The surface of the target that the binder covers is built mostly from helices, with strand and loop residues at its edges. It mixes greasy patches with charged side chains of both signs, so a binder needs oily contacts in some places and well-matched charges in others. The target is 2-C-methyl-D-erythritol 4-phosphate cytidylyltransferase from Geovibrionaceae, an enzyme of the non-mevalonate route to isoprenoids. Nothing here is measured in a laboratory: the structures are predicted, and each effect is judged by the score a structure prediction model gives the interface.

Target sequence: MRTHYLYQGAFLSVTAVIPAAGVGKRFGGDVKKQFAEFNGRSVLYYALKCLRDAYEFDEFLIGAGEDDFGTVNETADALGIRYRMIKGGDERWKTVLNCLLEVKSTHVLIHDAVRPFVPAEVTRDTIKTAEESGACICCVPVRETLKRVTPDGIEGTVDRNRYVLSHTPQVFELGRLLAAVMDAAGKKANPTDESMAMEMAGHRVKYVQSTPENIKITYSSDIELVKSLMGKYHGNI

Starting binder, a 79-residue minibinder: MLEKLKKVDFPGLSEEDAQRLRDGLAFMYQSGELSPEEMANILRIAYESPSEEFNRGLFAYMKMLAETNPKLRKYMKGQ

Predicted complex (target, then binder):
């Protein structure tokens, strides 16, 4: 049974938005990252499954290129989720905006299609904090020493304790996020995540702890790490 | 749908800009560039949770779209 909280006198509801229109810019083959397969299922399948298992969303909105609609439909149908396909754009922000214009819930959760290992607790904590605050992301601390550089060498060391690595899911009130994304588009700012758009609009964004295993699959070298994590998070499929 | 759009105030915008926004949204809807569901959601937000921030963001976005859409630009003429 889904837990509902009052929000400004309204019934809480959450739509999951998955921008999946990427063309594999960093994956140096013919295979788009979100469609790479492990144990007969795509990365997208596992990302959707993590969300389905964590929370009862009103629906999933999956932004994809039209040529990919068939593959995405098969993936989502196999999970038995309630979803709609949204035509994606050339950039992440446009794909997200296209999805946001069709959200009917009070809140929206944004999740990367290439993060197949988000723990259910991280998802639920992010949602709960955003219910109270209007904006929450999940993140991990910087584990490595951070250096500031120029083309000529190391310029200095920064205080890594004042930094975090941004993950998804990220959860926001719909009206605020939609306004922030539209405003950033009007300024041609091209934010790299939805939190950045909120920050640019002057909103405070809360954060909760994610896990190191909630990786964003970026390089082909990530494949072996994905294989080692698969048993822990998705078991036998 | 268009009748509801004509009645939106769009607080945070001048009346001139609000009228440009109404005209631009009507064009996008009638041309099919904005689906009925998208328009309904914009109107729901504008009526149920009116926000100067949302209205200014929407106007800014529509002006950006008009830079590359001559037919839309006709309605968004703030010059």
């Amino acid at each position: 049974m889904r837990t509902h909280y009052l929000y400004q006198g309204a019934f809480l509801s959450v739509t999951a938005v998955i921008p999946a229109a990427g063309v594999g810019k960093r994956f140096g083959g013919d295979v788009k990252k979100q469609f790479a397969e492990f144990n007969g299922r795509s990365v997208l399948y596992y990302a959707l499954k993590c969300l389905r298992d964590a929370y009862e969303f009103d629906e999933f909105l999956i932004g994809a290129g039209e040529d990919d609609f068939g593959t995405v439909n098969e993936t989502a149908d196999a999970l038995g989720i309630r979803y709609r396909m949204i035509k994606g754009g050339d950039e992440r922000w446009k794909t997200v905006l296209n999805c946001l214009l069709e959200v009917k819930s009070t809140h929206v959760l944004i999740h990367d299609a290439v993060r197949p290992f988000v723990p259910a607790e991280v998802t639920r904590d992010t949602i709960k904090t955003a219910e109270e605050s209007g904006a929450c992301i999940c993140c991990v601390p910087v584990r490595e020493t951070l250096k500031r550089v120029t083309p000529d060498g190391i310029e200095g060391t920064v205080d890594r304790n004042r930094y975090v690595l941004s993950h998804t899911p990220q959860v926001f009130e719909l009206g605020r996020l939609l306004a922030a994304v539209m405003d950033a588009a009007g300024k041609k700012a091209n934010p790299t995540d939805e939190s950045m758009a909120m920050e640019m609009a002057g909103h405070r964004v809360k954060y909760v702890q994610s896990t190191p295993e909630n990786i964003k699959i970026t390089y082909s070298s990530d494949i072996e790490l994905v294989k080692s994590l698969m048993g822990k998070y998705h078991g036998n499929i | 749908m268009l009748e509801k759009l004509k009645k939106v105030d769009f607080p945070g915008l001048s009346e001139e800009d609000a009228q440009r926004l109404r005209d631009g949204l009507a064009f996008m809807y009638q041309s099919g560039e904005l689906s009925p569901e998208e328009m309904a959601n914009i109107l729901r937000i504008a009526y149920e949770s009116p926000s100067e921030e949302f209205n200014r963001g929407l106007f800014a976005y529509m002006k950006m779209l008009a830079e590359t859409n001559p037919k839309l630009r006709k309605y968004m003429k703030g010059q």

The binder uses two helices. On its third, Glu37 pairs with target Arg84, Glu38 lies against Leu101 but near the like-charged Glu102, Ile42 covers Leu101, and Asn41 and Arg44 hydrogen-bond to the target backbone at Leu101 and Val103. On its fourth, Glu53, Phe54, Leu58, Tyr61, Met64 and Glu67 run from target Ala179 and His203 to Lys188.

What happens with E38D/Y61I/E67K? In the starting design, Glu38 touches Leu101, Tyr61 sits among Trp93, Leu97, Met182 and Ala185 and hydrogen-bonds to Lys94, and Glu67 forms a salt bridge with Lys188.

Result: the mutant scores far below the running best, which is still the starting design. The model finds no reliable placement for it, so there are no new contacts to read. One likely factor is E67K, which sets a positive charge where the target already has Lys188.

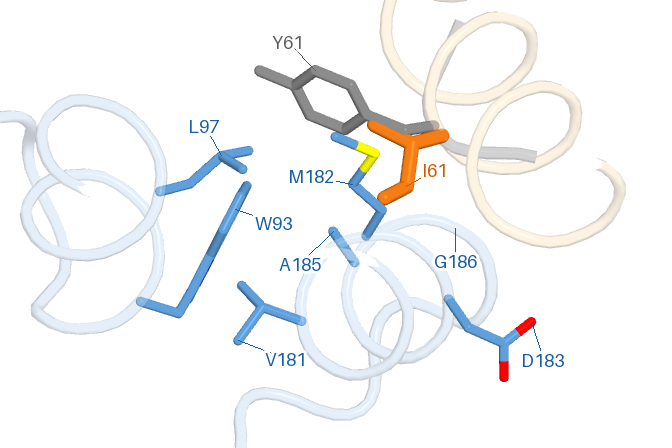
Y61I laid onto the earlier design's pose, near target Trp93, Leu97, Met182 and Ala185, with the old side chain gray, the new one orange and the target's residues blue. The close-ups each come from a single predicted structure, whose polar contacts are dashed; the text follows the consensus of the predictions, so the two can differ.

Can charges be swapped at both ends of the site, with S35K/E37R/E67K? Ser35, in a loop, only grazes Glu102; Glu37 pairs with Arg84 but sits near Glu102; Glu67 pairs with Lys188.

Result: inferior by the score, though this time the binder keeps a readable pose. Arg37 now pairs with Glu102 but faces Arg84 and Lys104, both positive, and Lys67 faces Lys188. Tyr61 also loses Trp93 and Lys94. The new like-charge pairs probably outweigh the one gained salt bridge.

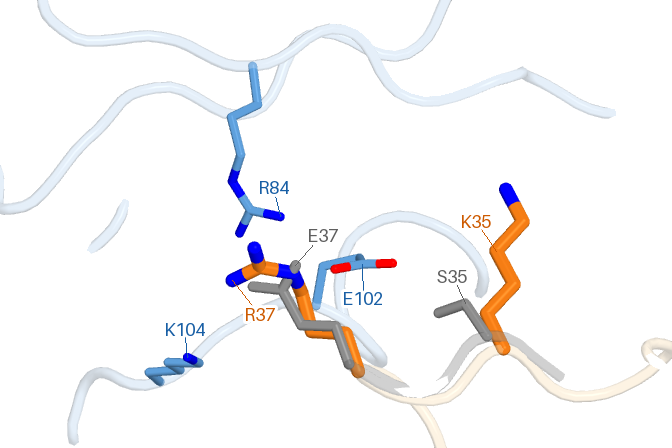
E37R and S35K beside target Arg84, Glu102 and Lys104.

How does N41E/Y61L/M64N fare? Asn41 hydrogen-bonds to the backbone of Leu101, Tyr61 fills its mostly greasy pocket, and Met64 rests on Ala185 and Gly186.

Result: this mutant is far inferior by the score, and its pose is not trustworthy. A plausible contributor is N41E, which brings a negative charge close to target Glu102, but the three edits cannot be separated.

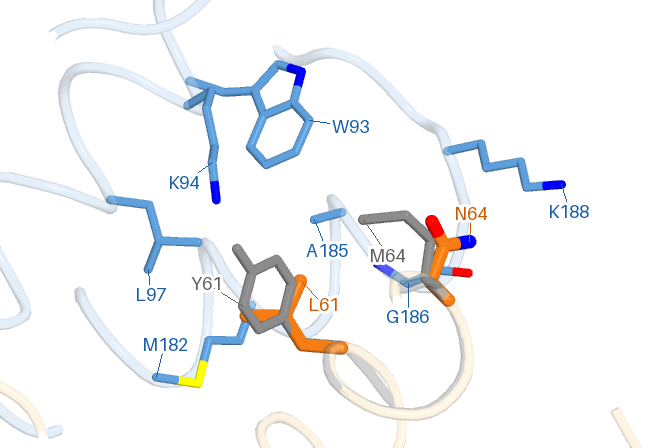
Y61L and M64N laid onto the earlier design's pose, near target Trp93, Leu97, Met182, Ala185 and Lys188.

What does E37K/E53W/E67R do? Glu37 and Glu67 hold salt bridges with Arg84 and Lys188, while Glu53 lies on Ala179 and hydrogen-bonds to His203.

Result: far below the running best, again without a dependable pose. Two acids that faced basic target residues have become basic themselves, so repulsion is a reasonable suspect; the part played by tryptophan at position 53 stays unknown.

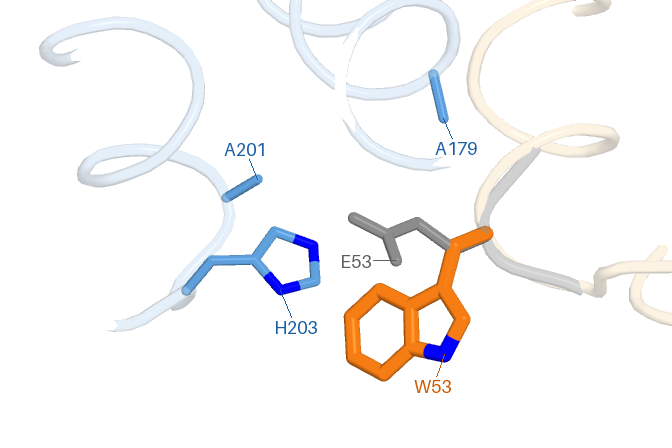
E53W laid onto the earlier design's pose, near target Ala179, Ala201 and His203.

Is a greasier third helix an improvement, as in R44L/I45V? Arg44 hydrogen-bonds to the backbone of Val103 and lies along Lys104; Ile45 just brushes Leu174 and Leu178.

Result: the score falls far below that of the running best, and the complex is no longer confidently placed. Leucine cannot make arginine's hydrogen bond, which may matter more than the small trim at position 45.

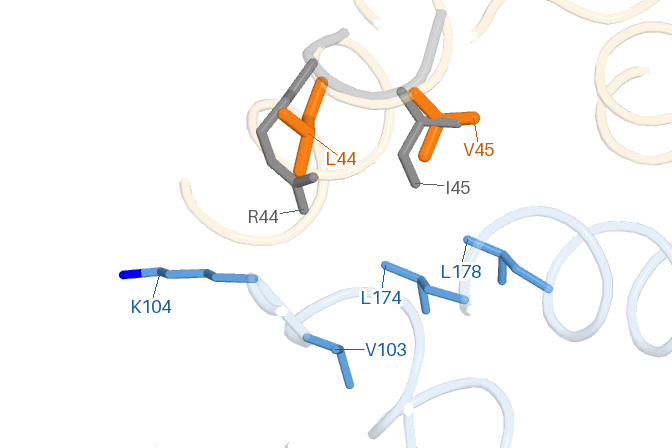
R44L and I45V laid onto the earlier design's pose, near target Val103, Lys104, Leu174 and Leu178.

And a greasier fourth helix, with E53I/M64Y? Glu53 touches Ala179 and hydrogen-bonds to His203; Met64 covers Ala185 and Gly186.

Result: far inferior by the score, with no settled pose. Isoleucine has no polar group to offer His203, a likely cost, while tyrosine's own effect at position 64 cannot be isolated.

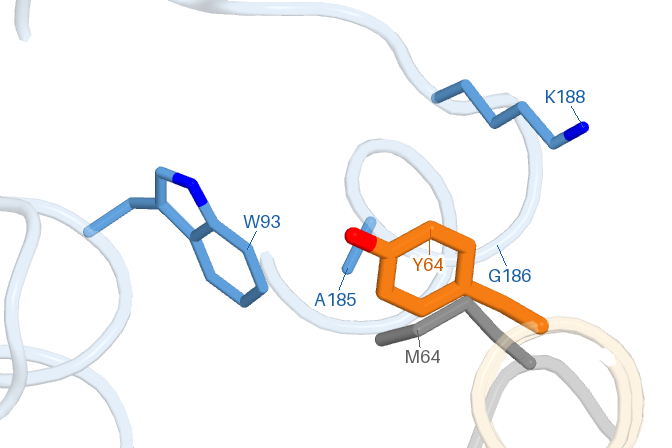
M64Y near target Trp93, Ala185, Gly186 and Lys188.

What if the charge at position 38 is reversed, in E38R/A46L/F59Y? Glu38 lies on Leu101 with Glu102 close by, while Ala46 and Phe59 have no steady contact with the target.

Result: the mutant scores far above the running best and replaces it, so all three edits are carried forward. Arg38 forms a salt bridge with Glu102 and also covers Asn98 and Leu101. Some contacts go: Arg44 leaves Lys104, and Tyr61 leaves Trp93 and Lys94. Turning a like-charge clash into a salt bridge is the likeliest reason, but A46L and F59Y, which still touch nothing steadily, may help in ways the contacts don't show.

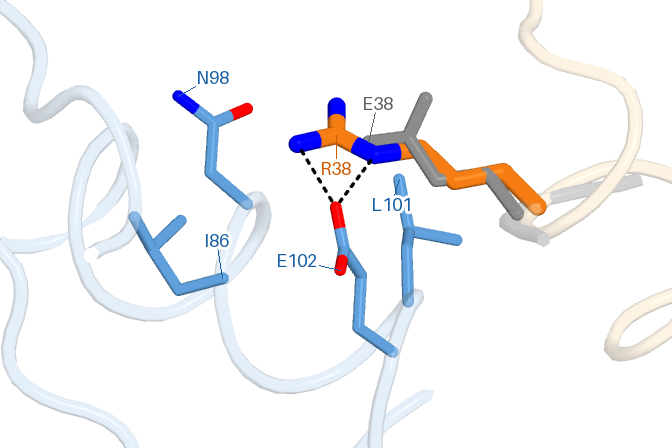
E38R near target Ile86, Asn98, Leu101 and Glu102.

Does the new arginine matter once the other edits are in place? R38E/G57M puts glutamate back where Arg38 pairs with Glu102, and enlarges Gly57, which skims Ala179, Met182 and Asp183.

Result: far below the running best, and the pose is lost. Restoring the like charge beside Glu102 fits that drop, yet methionine's added bulk at the close-lying position 57 could also be to blame.

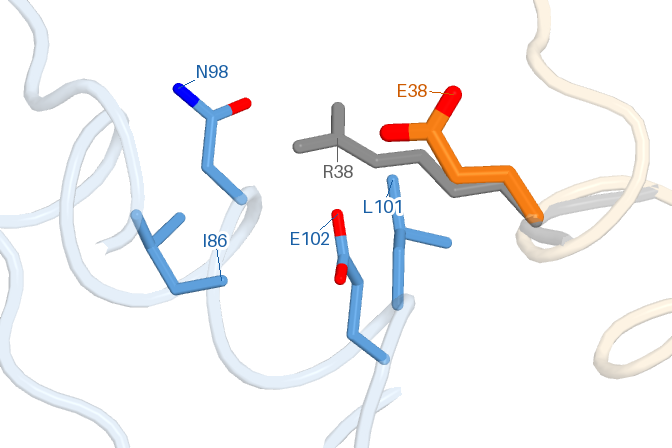
R38E laid onto the earlier design's pose, near target Ile86, Asn98, Leu101 and Glu102.

What follows from R44M/E53R/Y61S? Arg44 hydrogen-bonds to the backbone of Val103, Glu53 touches Ala179 and His203 and hydrogen-bonds to the latter, and Tyr61 covers Leu97, Met182 and Ala185.

Result: by the score this mutant is far inferior, and the model cannot place it convincingly. Serine is too small to cover what tyrosine covers, one probable loss among three.

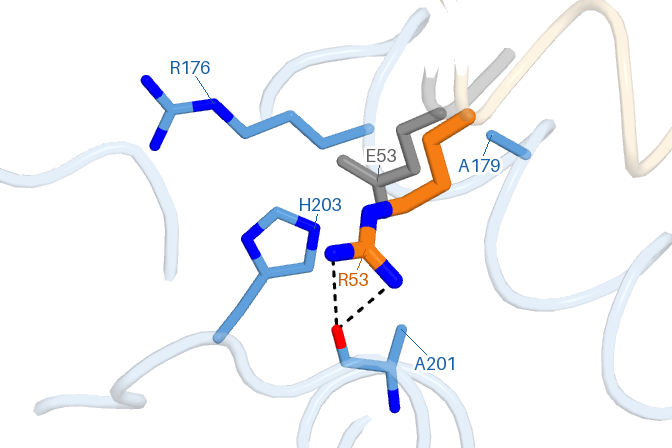
E53R near target Arg176, Ala179, Ala201 and His203.

Will smaller or reshaped greasy side chains do, as in I42A/F54I/L58I? Ile42 covers Leu101, Phe54 covers Leu178, Ala179 and Met182, and Leu58 meets Met182.

Result: the score drops far below the running best, and no firm pose remains. All three side chains stay nonpolar, so greasiness alone seems insufficient; lost size and lost aromatic surface are likely causes.

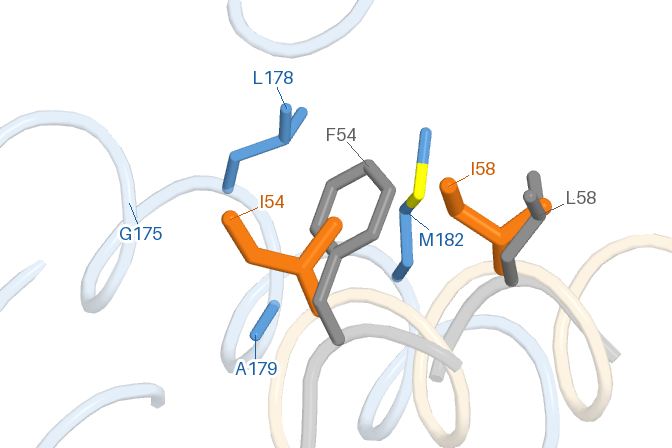
F54I and L58I near target Gly175, Leu178, Ala179 and Met182.

Now gentler changes: what of I45S/F54Y/E67D? Ile45 grazes Leu174 and Leu178, Phe54 covers Leu178, Ala179 and Met182, and Glu67 pairs with Lys188.

Result: far inferior by the score, even though Tyr54 keeps all of phenylalanine's contacts and Asp67 keeps the salt bridge. Ser45 has no steady contact, and elsewhere Arg38 leaves Asn98, Ile42 leaves Leu101 and Tyr61 leaves Ala185. The contacts don't say which edit loosens the fit.

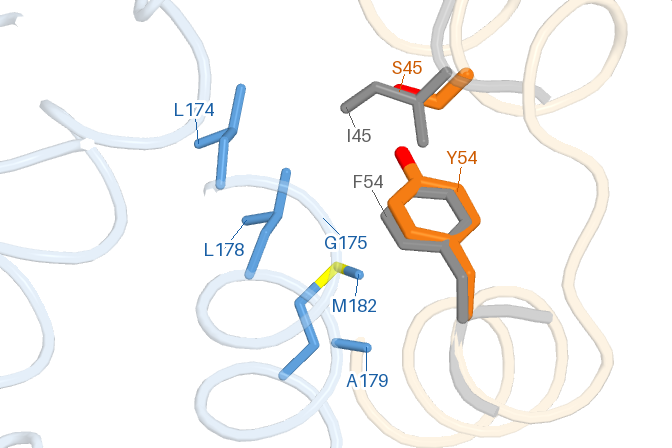
F54Y and I45S near target Leu174, Leu178, Ala179 and Met182.

Can added grease replace polar contacts, in E37A/N41F/M64L? Glu37 now bridges both Arg84 and Lys104, Asn41 hydrogen-bonds to the backbone of Leu101, and Met64 covers Ala185 and Gly186.

Result: the mutant scores far below the running best. Phe41 gains Leu101 and Leu178, and Leu64 reaches Trp93, Ala185 and Lys188, but Ala37 touches nothing steadily. Arg38 and Ile42 also lose packing. The missing salt bridges and hydrogen bond probably cost more than the new nonpolar contacts return.

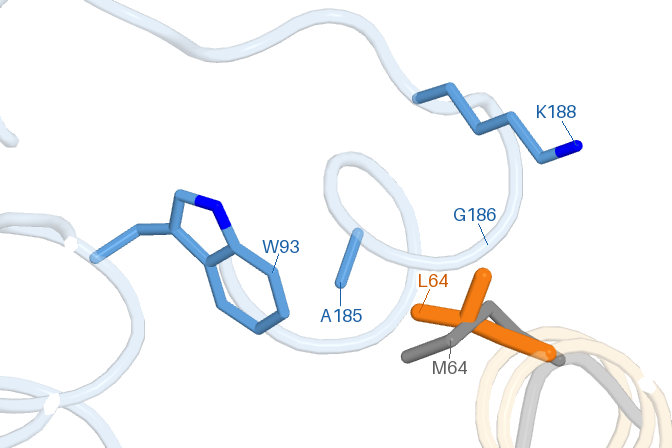
M64L near target Trp93, Ala185, Gly186 and Lys188.

How are charges received in the greasy stretch, with N41G/L58R/Y61D? Asn41 holds the Leu101 backbone, Leu58 meets Met182, and Tyr61 covers Leu97, Met182 and Ala185.

Result: far inferior, with no believable pose. Charged groups placed against nonpolar neighbors are a likely reason, alongside the hydrogen bond that glycine, lacking a side chain, cannot make.

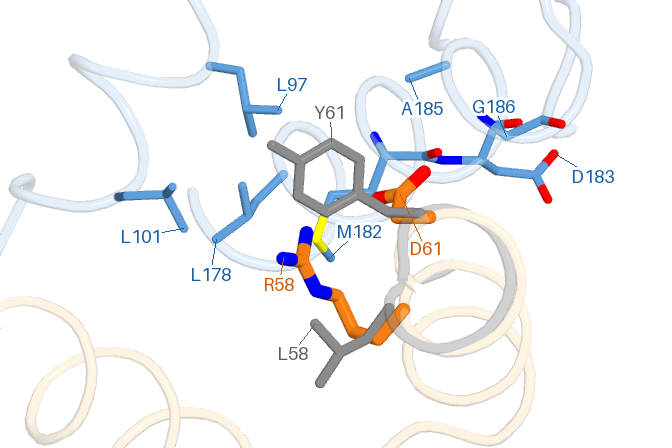
Y61D and L58R laid onto the earlier design's pose, near target Leu97, Met182, Asp183 and Ala185.

What about N41D/A60M/E67D? Asn41 hydrogen-bonds to the Leu101 backbone, Ala60 skims Asp183 and Gly186, and Glu67 pairs with Lys188.

Result: the score lands far below the running best, and the pose is unreliable. Asp41 would add negative charge near Glu102, and that may contribute; the bulkier residue 60 is another candidate.

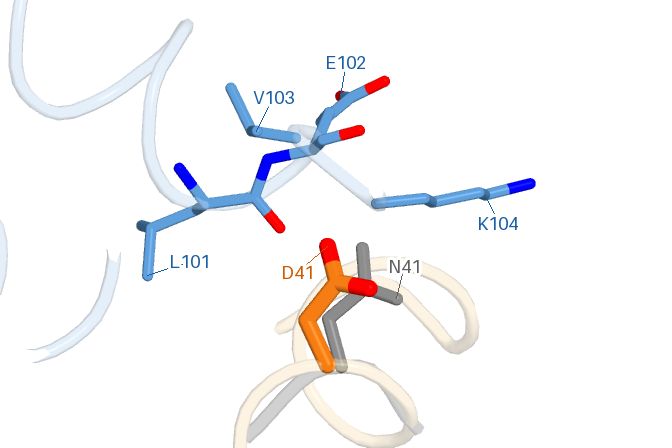
N41D laid onto the earlier design's pose, near target Leu101, Glu102, Val103 and Lys104.

Is there room for an aromatic ring at position 64, in A60S/M64F? Ala60 skims Asp183 and Gly186; Met64 covers Ala185 and Gly186.

Result: superior by the score, a plain gain rather than a large one, and this mutant becomes the running best with both edits kept. Phe64 holds Ala185 and Gly186 and adds Trp93 and Lys188, while Ser60 still only skims its neighbors. The broader aromatic contact is the likelier source, though the edits are not tested apart.

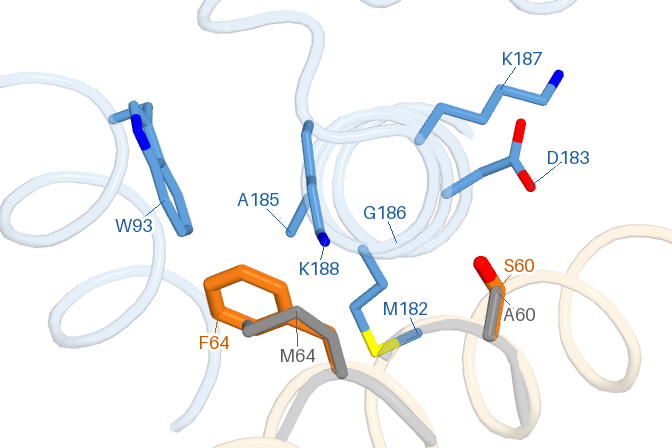
M64F and A60S near target Trp93, Asp183, Ala185, Gly186 and Lys188.

Can the charged residues be done without, as in E37I/R38A/E67A? Glu37 bridges Arg84 and Lys104, Arg38 bridges Glu102, and Glu67 bridges Lys188.

Result: far below the running best. Ile37 lies on Glu102, Ala38 keeps only Leu101, and Ala67 reaches nothing steadily. New hydrogen bonds, from Ser35 to Glu102 and Asn41 to the Val103 backbone, don't make up for it. The loss of all these salt bridges is the natural explanation.

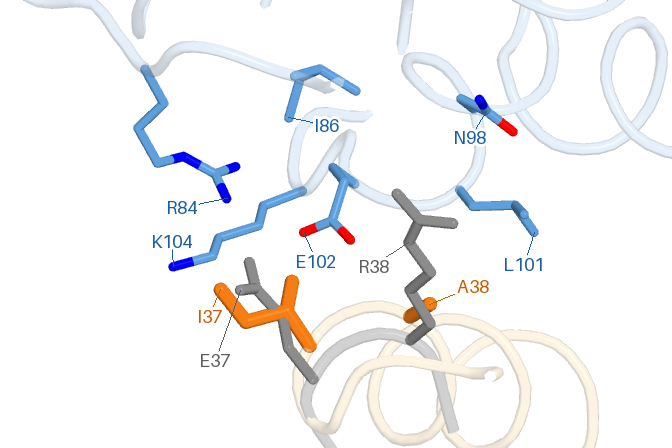
E37I and R38A near target Arg84, Asn98, Leu101, Glu102 and Lys104.

What does R44L/Y61F change? Arg44 hydrogen-bonds to the backbone of Val103 and lies on Lys104; Tyr61 covers Leu97, Met182 and Ala185.

Result: far inferior by the score. Phe61 keeps all three contacts, while Leu44 shifts to target Leu6 and gives up the hydrogen bond. That points toward position 44, without clearing the loss of tyrosine's hydroxyl.

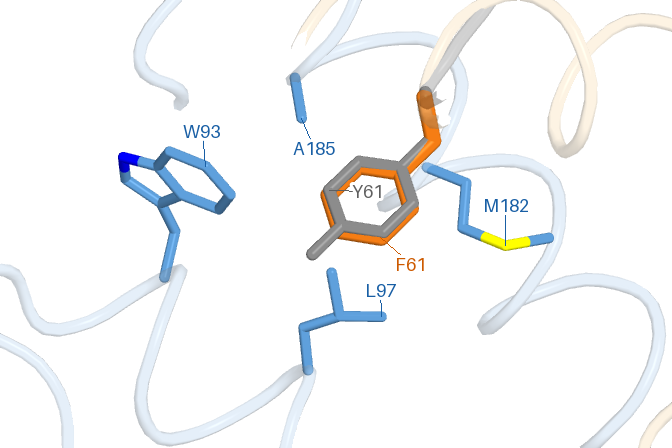
Y61F near target Trp93, Leu97, Met182 and Ala185.

Finally, what comes of R38T/G57R/L58Y? Arg38 pairs with Glu102 and covers Leu101, Gly57 skims Ala179, Met182 and Asp183, and Leu58 meets Met182.

Result: the mutant scores far below the running best, and its pose cannot be trusted. Threonine carries no charge to answer Glu102, a probable loss, while two larger side chains at 57 and 58 may crowd the helix.

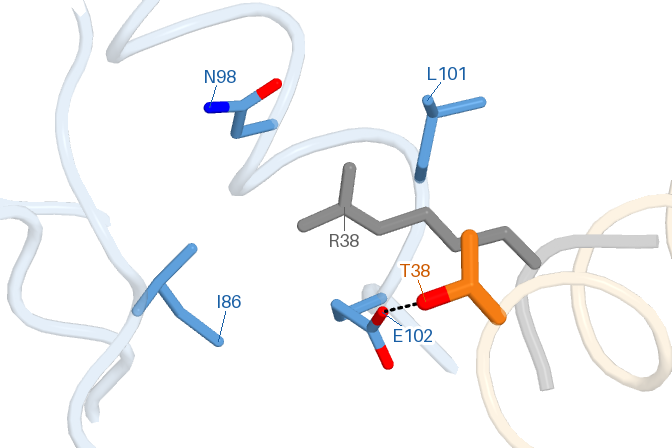
R38T near target Ile86, Asn98, Leu101 and Glu102.

The overall best is therefore the mutant with A60S/M64F added to E38R/A46L/F59Y, and it scores far above the starting design.

Final binder: MLEKLKKVDFPGLSEEDAQRLRDGLAFMYQSGELSPERMANILRILYESPSEEFNRGLYSYMKFLAETNPKLRKYMKGQ

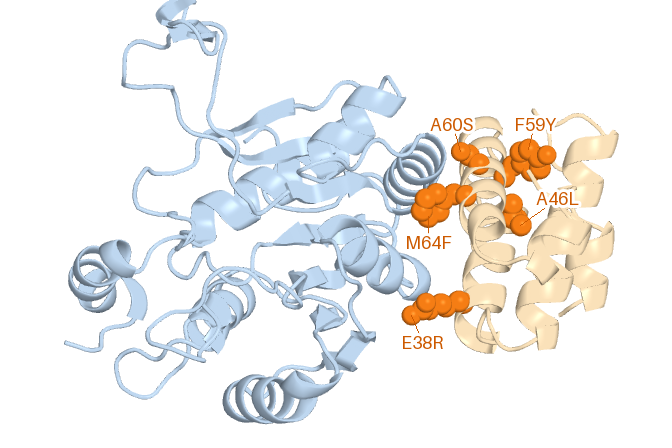
The whole final complex, with the target pale blue, the binder pale orange and the side chains that differ from the start as orange spheres.

What, then, does this target want from a binder? The predictions favor matching its charges: an acid at position 37 for Arg84 and Lys104, arginine at 38 for Glu102, and glutamate at 67 for Lys188. Even aspartate at 67, which can keep that salt bridge, appears only in mutants that score far lower, always with other edits.

They also favor polar side chains that reach the target backbone, Asn41 at Leu101 and Arg44 at Val103, and Glu53 beside His203. Between these, Ile42, Phe54, Leu58 and Tyr61 cover the greasy surface around Leu101, Leu178 and Met182, and no replacement tried there scores higher. At position 64 a broad, nonpolar phenylalanine looks best, reaching from Trp93 to Lys188.

What to avoid is like charge facing like, charge in the greasy stretch, and trading polar anchors for grease. Bulk at Gly57 is also suspect. Most edits are tested in company, so these are leanings rather than proofs, and whether the final design truly binds remains unknown.